A protein surface that mixes oily side chains with charged ones poses a double problem: a binder must cover the oily patches without stranding a charge away from water or a partner. Our target, the bacterial ribosome maturation factor RimP N-terminal domain-containing protein, presents such a site, and our binder is a nanobody. Every structure and binding effect here is computed rather than measured.

Target sequence: MRINFKQKELIDELINTLIKKFPEVEFIDITESPEDSESLWINVTAPNDEDKEIELRAFASDKTTDILTDYGYHILVMPTRMRIPNCLLFGE

Starting nanobody: QLQLVESGGGLVQAGGSMRLSCAASRNIEFFTTGWHRQAPGKQRELVAKIEDDDTDYADSVKGRFTISRDNTKNTVYLQMNSLKVEDTAVYYCAAILFRSRLSYWGQGTQVTVSS

Folding the sequences together gives this model.
């Protein structure tokens, strides 16, 4: 799937804004929704703190709702529990 | 977090060919990916980059090097032909999310071109 230039710009701004507000959050990748090829999932690590995860989900939902309203793009931020690669474990 | 591992470097005679590979731990389809190199005593320089189907090359390698990407294998390649002694460097794979400050780099692979 190709992402147009405006989507790339909005996604870049969204990710930068998320990491600035939640510095413990790390970007993982971008994937298509399996049920809707026009919906994009921005996969990030979930914060360890439950209250921080709630704040993240609310903040991200507000931003992605604005993108949907203003441009019609379906973008979701997906905090996930990531399987840690062996090299990350060695970096602890 | 995206990790990049370069392979394929080594010693080659001038005029020869070599193919570098960069294996990524995650989907790289939406990144600008490419190769930089650093020769001893010189600054790191862009060699080639690819975003979607768009490629860009340093003038010094145009016509000799070809970058490609296989998204099903999360791998970026650099085919290097007509190698010159001046191509001797450590080659680094890089992935950058478009306009983001997020950049990811491999540890590098040595390419040595002997006369």
């Amino acid at each position: 799937m190709r992402i147009n230039f405006k989507q790339k710009e909005l996604i870049d701004e969204l990710i930068n804004t998320l990491i600035k507000k939640f510095p413990e959050v790390e970007f993982i990748d971008i994937t298509e929704s399996p049920e809707d090829s026009e919906s994009l999932w921005i996969n990030v690590t979930a914060p360890n703190d439950e209250d921080k995860e709630i704040e993240l989900r609310a903040f991200a939902s507000d931003k992605t709702t604005d993108i949907l309203t203003d441009y019609g793009y379906h973008i979701l931020v997906m905090p996930t529990r990531m399987r840690i690669p062996n090299c990350l474990l060695f970096g602890e | 977090q995206l990790q990049l591992v370069e392979s394929g470097g080594g010693l080659v005679q001038a005029g020869g060919s070599m193919r570098l590979s960069c294996a990524a731990s995650r989907n790289i389809e939406f990144f600008t990916t490419g190769w930089h190199r650093q020769a001893p005593g010189k600054q790191r320089e862009l060699v080639a980059k690819i975003e979607d189907d768009d490629t860009d090359y340093a003038d010094s390698v145009k016509g000799r090097f070809t970058i490609s990407r296989d998204n099903t294998k999360n791998t970026v390649y650099l085919q290097m032909n007509s190698l010159k002694v001046e191509d001797t460097a450590v080659y680094y794979c890089a992935a950058i999310l478009f306009r983001s400050r997020l950049s990811y780099w491999g540890q590098g692979t040595q390419v040595t071109v002997s006369s």

Numbering runs sequentially along each chain, not by an antibody scheme. Swaps are always in the binder, and each mutant is built from and compared with the running best.

## Valine at 99

Q: What does R99->V do to the interaction with the target?

A: Nothing notable is predicted, so R99 stays. This CDR3 swap trades a long cation for a small hydrophobe, but neither version settles into a reliable pose whose contacts we could read.

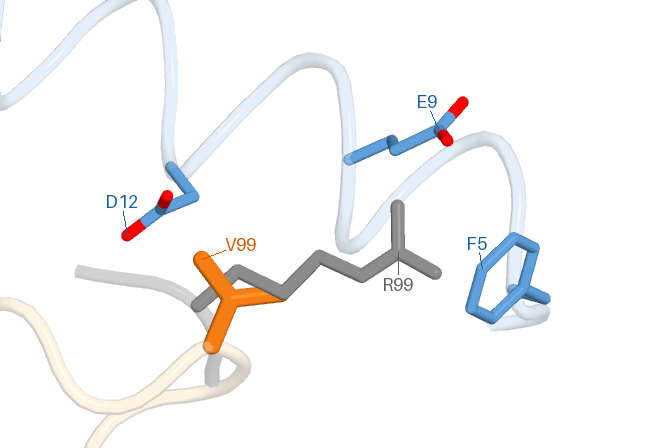
R99->V beside target F5, E9 and D12, with the old side chain gray, the new one orange and target residues blue. Only one of the repeated predictions is pictured each time, with dashes for its possible hydrogen bonds; the description keeps to bonds found in a majority of the models.

## Arginine at 98, tyrosine at 99

Q: Do F98->R and R99->Y leave binding intact?

A: No, they impair predicted binding and are dropped. Charge and aromatic ring effectively change places in CDR3, but with the pose uncertain, we cannot blame a particular contact.

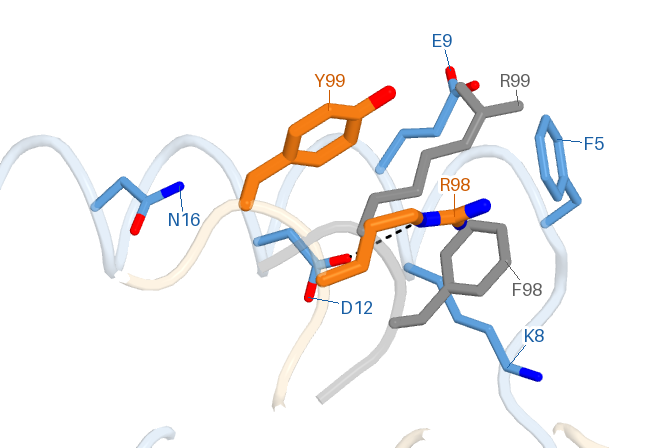
F98->R and R99->Y near target F5, K8, E9, D12 and N16.

## Aromatics in CDR1 and CDR2

Q: Does combining F30->Y, D52->Y and D53->W help, hurt or make no difference?

A: It hurts, by prediction, and we keep the start. CDR1 gains a hydroxyl while CDR2 exchanges acids for bulky rings. No dependable pose shows which change matters.

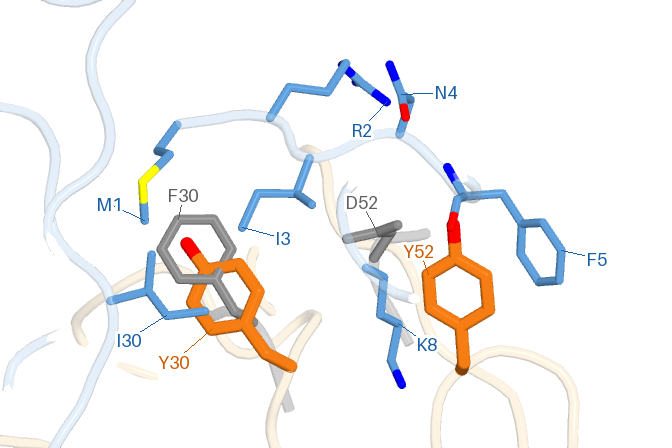
F30->Y and D52->Y near target M1, R2, I3 and I30.

## Histidine at 98, phenylalanine at 99

Q: With F98->H and R99->F, would binding suffer?

A: Yes, it is expected to, so neither is kept. One CDR3 ring becomes more polar and its neighbour loses a charge, while the binder's placement remains unresolved.

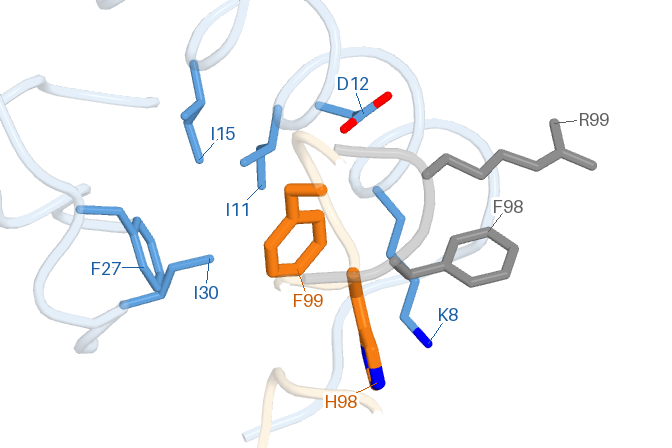
F98->H and R99->F near target K8, I11, F27 and I30, with the old binder laid onto the new pose.

## Proline at 100

Q: Does the S100->P mutant retain less affinity than the running best?

A: Yes, its predicted affinity is lower, and serine stays. Proline may restrict the CDR3 backbone unhelpfully, though we have no trustworthy pose to check.

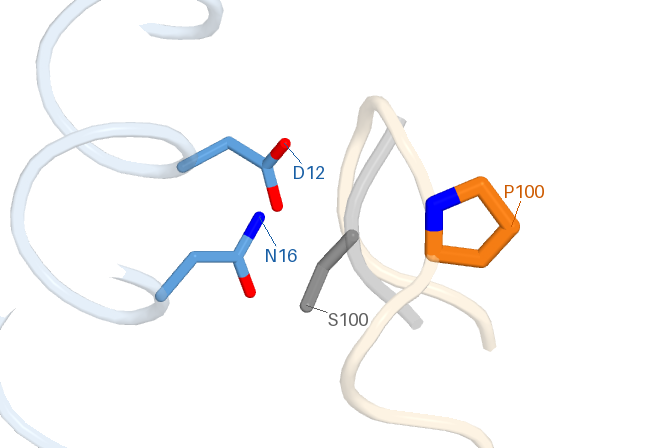
S100->P near target D12 and N16.

## Asparagine at 98

Q: Can F98->N be regarded as beneficial for engaging the target?

A: No, it is computed to be detrimental, and is dropped. Contacts remain uncertain, but every mutant replacing F98 has fared worse, suggesting that a large hydrophobic ring is useful here.

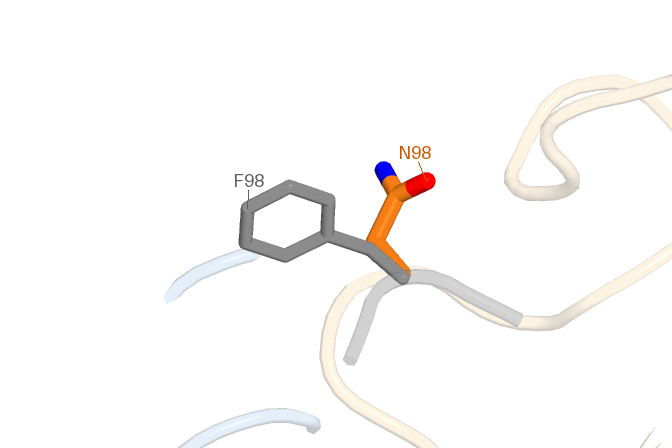
F98->N, with the old binder laid onto the new pose and no target residue close enough to draw.

## Leucine at 99

Q: What does R99->L do to the interaction?

A: It tightens the predicted interaction, giving a new running best. A credible pose emerges, with L99 resting against F5 and E9 on a target helix. Since valine brings no gain, removing the charge seems insufficient; leucine's longer reach probably matters.

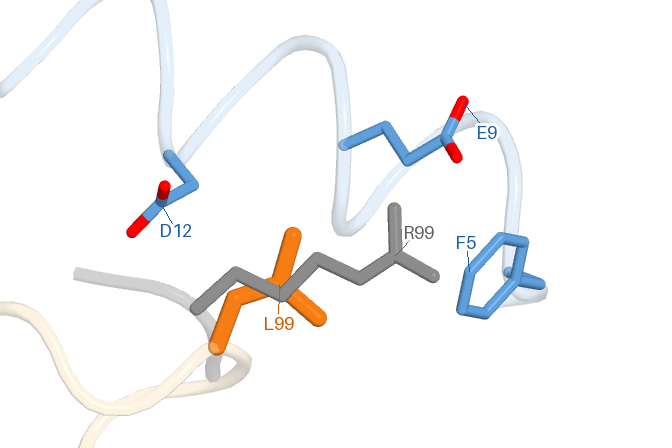
R99->L beside target F5, E9 and D12.

## Positions 30, 100 and 102

Q: Do F30->Y, S100->P and L102->F leave binding intact?

A: No, modelled binding is impaired, and all are discarded. Beforehand, binder F30 nestles against target I3, I30 and L40, binder L102 meets target F27, and S100 has no stable partner. Afterwards the pose is uncertain. Proline is a suspect, having hurt alone earlier.

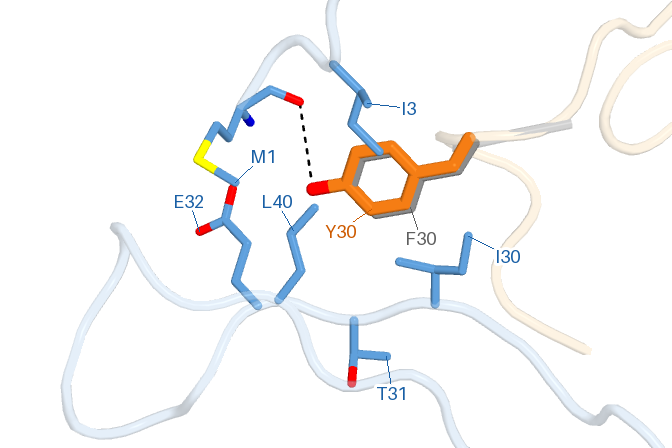
F30->Y among target I3, I30, E32 and L40.

## Arginine at 103

Q: How should we rate S103->R: helpful, harmful or neutral?

A: Neutral in the prediction, so the running best stands. Neither side chain at this CDR3 position keeps hold of the target.

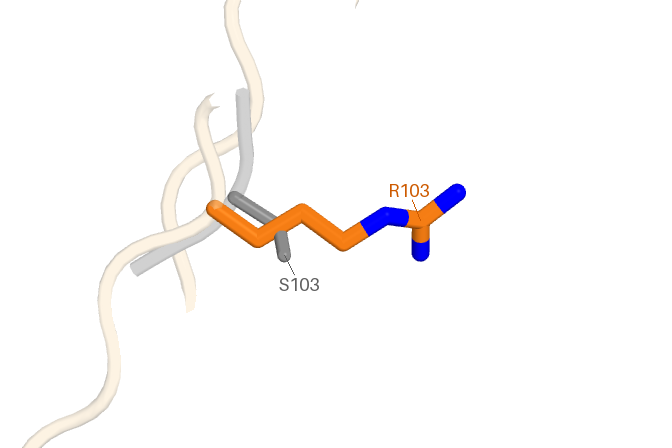
S103->R, with no target residue near enough to draw.

## Positions 52, 53 and 102

Q: If we make D52->T, D53->L and L102->I, does binding suffer?

A: No, it is predicted to hold steady, and the swaps are not adopted. The CDR2 aspartates' salt bridges to target R2 vanish, and binder residue 102 moves from target F27 to I15. The pose shifts, bringing binder F30 against target M1, so new contacts may offset the losses.

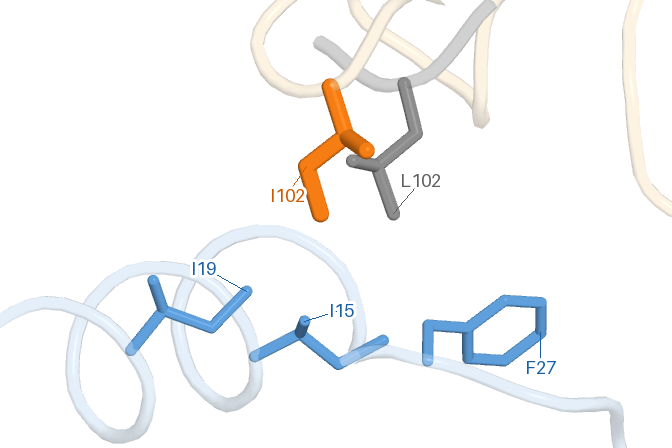
L102->I near target I15, I19 and F27.

## Tyrosine at 101

Q: Does the R101->Y mutant retain less affinity than the running best?

A: No, computed affinity is about the same, and R101 stays. Where arginine only grazes target N16, tyrosine lies against target D12, E13 and N16. However, the pose shifts and binder N27 loses its hydrogen bond to the target I30 backbone, perhaps cancelling the gain.

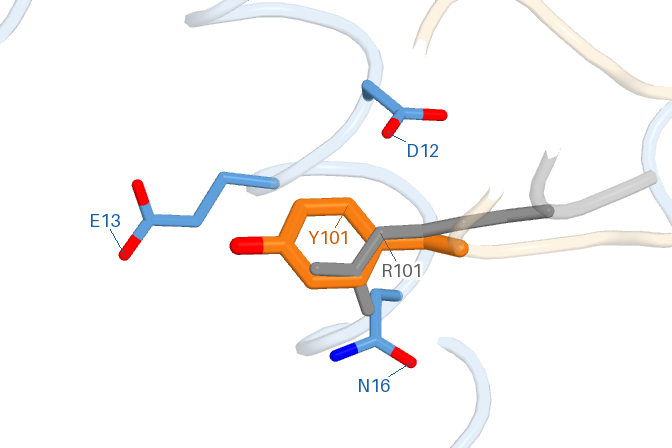
R101->Y beside target D12, E13 and N16.

## Tyrosines at 26 and 52

Q: Can we call R26->Y with D52->Y beneficial?

A: Yes, the predicted gain is large, and this becomes the running best. In CDR1, R26 only brushes the target, whereas Y26 lies against target I28, D29, R83 and P85 and hydrogen-bonds to the R83 backbone. In CDR2, residue 52 gives up its salt bridge with target R2 to cover M1 and R2 and bond to the target I3 backbone. Each tyrosine plausibly pairs burial with a polar anchor, but we cannot divide the credit.

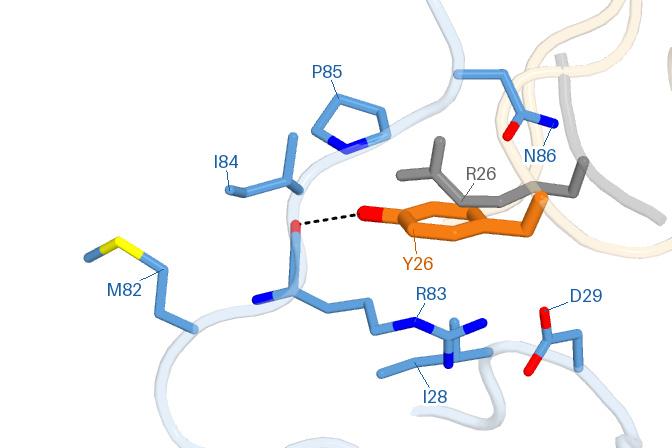
R26->Y among target I28, D29, R83 and P85.

## Cations at 26 and 29

Q: What do Y26->R and E29->K do to the interaction?

A: They greatly loosen the modelled interaction and are rejected. Binder K29 turns a like-charge encounter with target E32 into a salt bridge, but binder R26 loses the tyrosine's contacts with target R83 and P85. That loss may outweigh the improved charge pairing, though neither swap is tested alone.

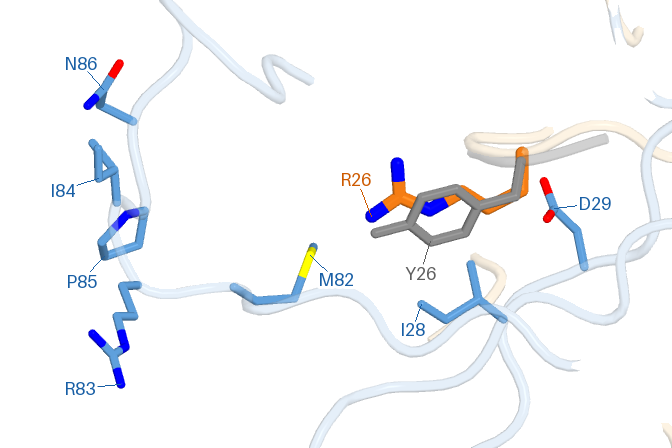
Y26->R among target I28, D29, R83 and P85.

## Tyrosine at 30

Q: Does F30->Y alone leave binding intact?

A: Yes, predicted binding is essentially untouched, and the running best is unchanged. The ring still sits against target I3, I30 and L40, while tyrosine adds hydrogen bonds to target E32 and the M1 backbone. These may only repay the cost of taking a hydroxyl out of water.

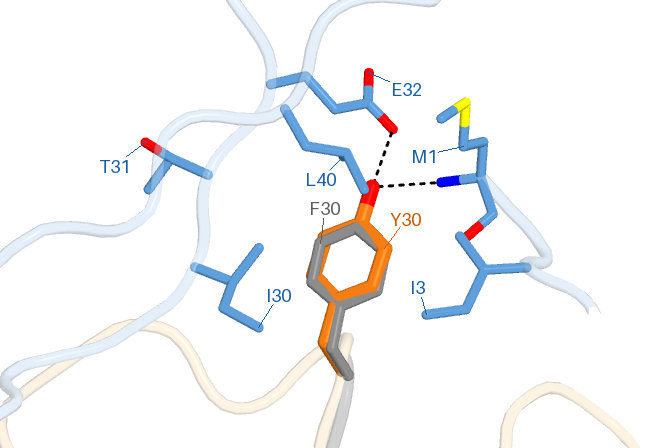
F30->Y beside target M1, I3, I30, E32 and L40.

## Positions 30, 100 and 103

Q: Do F30->Y, S100->G and S103->R together help, hurt or do neither?

A: They help predicted binding, and all enter the running best. Y30 again bonds to target M1 and E32, while binder residues 100 and 103 make no lasting contact before or after. The tyrosine and arginine swaps are each neutral in earlier mutants, so glycine's backbone freedom or the combination may be responsible; the contacts do not settle it.

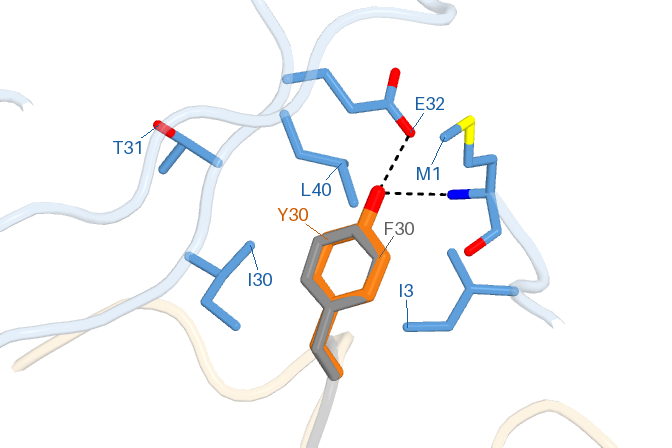
F30->Y among target M1, I3, I30, E32 and L40.

## Leucine at 31

Q: Would binding suffer with F31->L?

A: Yes, computed binding suffers, so F31 stays. Its ring touches target F27, a contact the smaller leucine fails to hold here. Binder Y26 also loses target R83 and P85, suggesting that the disturbance spreads along CDR1.

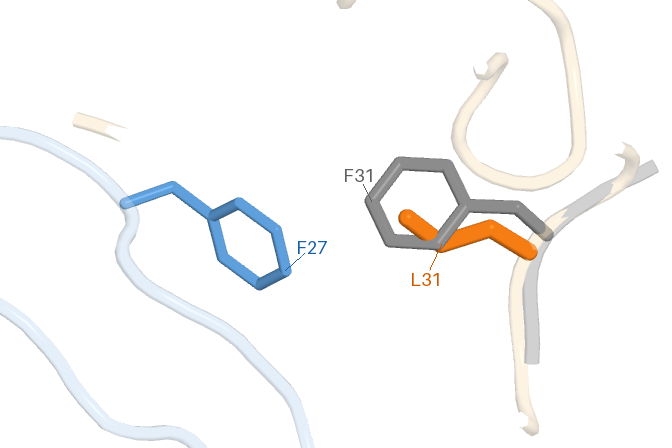
F31->L beside target F27.

## Glycine at 96

Q: Does the I96->G mutant retain less affinity than the running best?

A: Yes, far less by prediction, and I96 is kept. Neither residue consistently touches the target. Yet although some contacts form elsewhere, binder Y30 loses its hydrogen bonds and binder L97 leaves target F27. Isoleucine probably braces the binding loops from within.

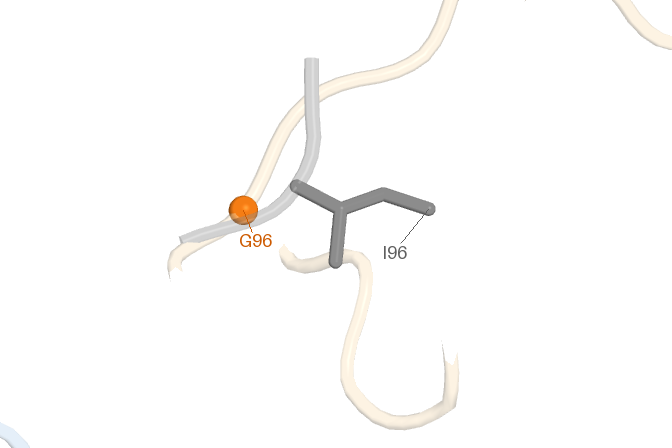
I96->G, with no target residue within drawing range.

## Positions 31, 32 and 51

Q: Can F31->L, T32->V and E51->D be considered beneficial?

A: No, they are predicted to be strongly detrimental and are set aside. The contacts explain little: L31 still touches target F27, D51 keeps the salt bridge to target K8, and residue 32 still has no steady partner. F31->L alone costs less, so the other swaps probably add harm.

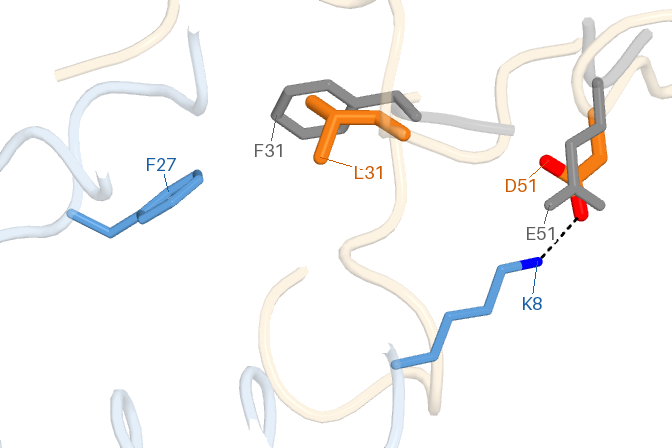
F31->L and E51->D with target F27 and K8.

## The resulting design

The overall best carries R26->Y, F30->Y, D52->Y, R99->L, S100->G and S103->R. It is predicted to bind far better than the start, with a confidently modelled interface.

Final sequence: QLQLVESGGGLVQAGGSMRLSCAASYNIEYFTTGWHRQAPGKQRELVAKIEYDDTDYADSVKGRFTISRDNTKNTVYLQMNSLKVEDTAVYYCAAILFLGRLRYWGQGTQVTVSS

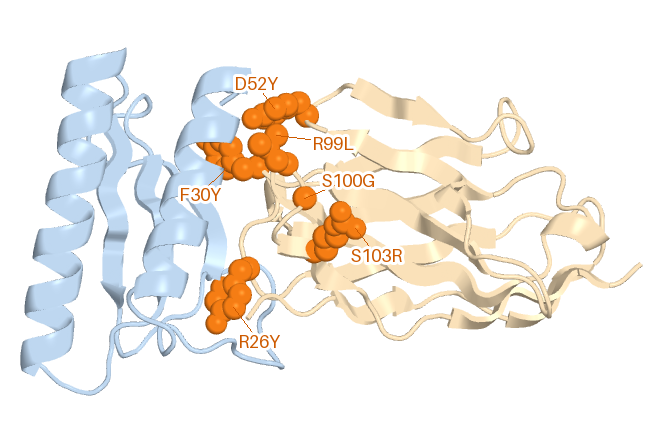
The whole final complex, with the target pale blue, the binder pale orange and side chains that differ from the start as orange spheres.

## What this target wants

The predictions favor tyrosines that combine packing with hydrogen bonds to the target backbone: binder Y26 against target I28, D29, R83 and P85, together with binder Y52 at the target's N-terminus. Binder position 30 accepts phenylalanine or tyrosine against target I3, I30 and L40, while position 31 favors phenylalanine against target F27.

In CDR3, they favor hydrophobic side chains: L97 on target F27 and I30, F98 among target I3, K8, I11 and I30, and leucine at 99 beside target F5. Salt bridges complete the modelled interface, joining binder E51 to target K8, binder D54 to target R2, and binder R101 to target D12 and E13, although tyrosine is also tolerated at 101.

The predictions argue against polar replacements at 98, proline at 100, leucine at 31 and glycine at 96, where a side chain seems to matter without touching the target. They also caution against giving up a well-seated ring in the hope that a new salt bridge will compensate.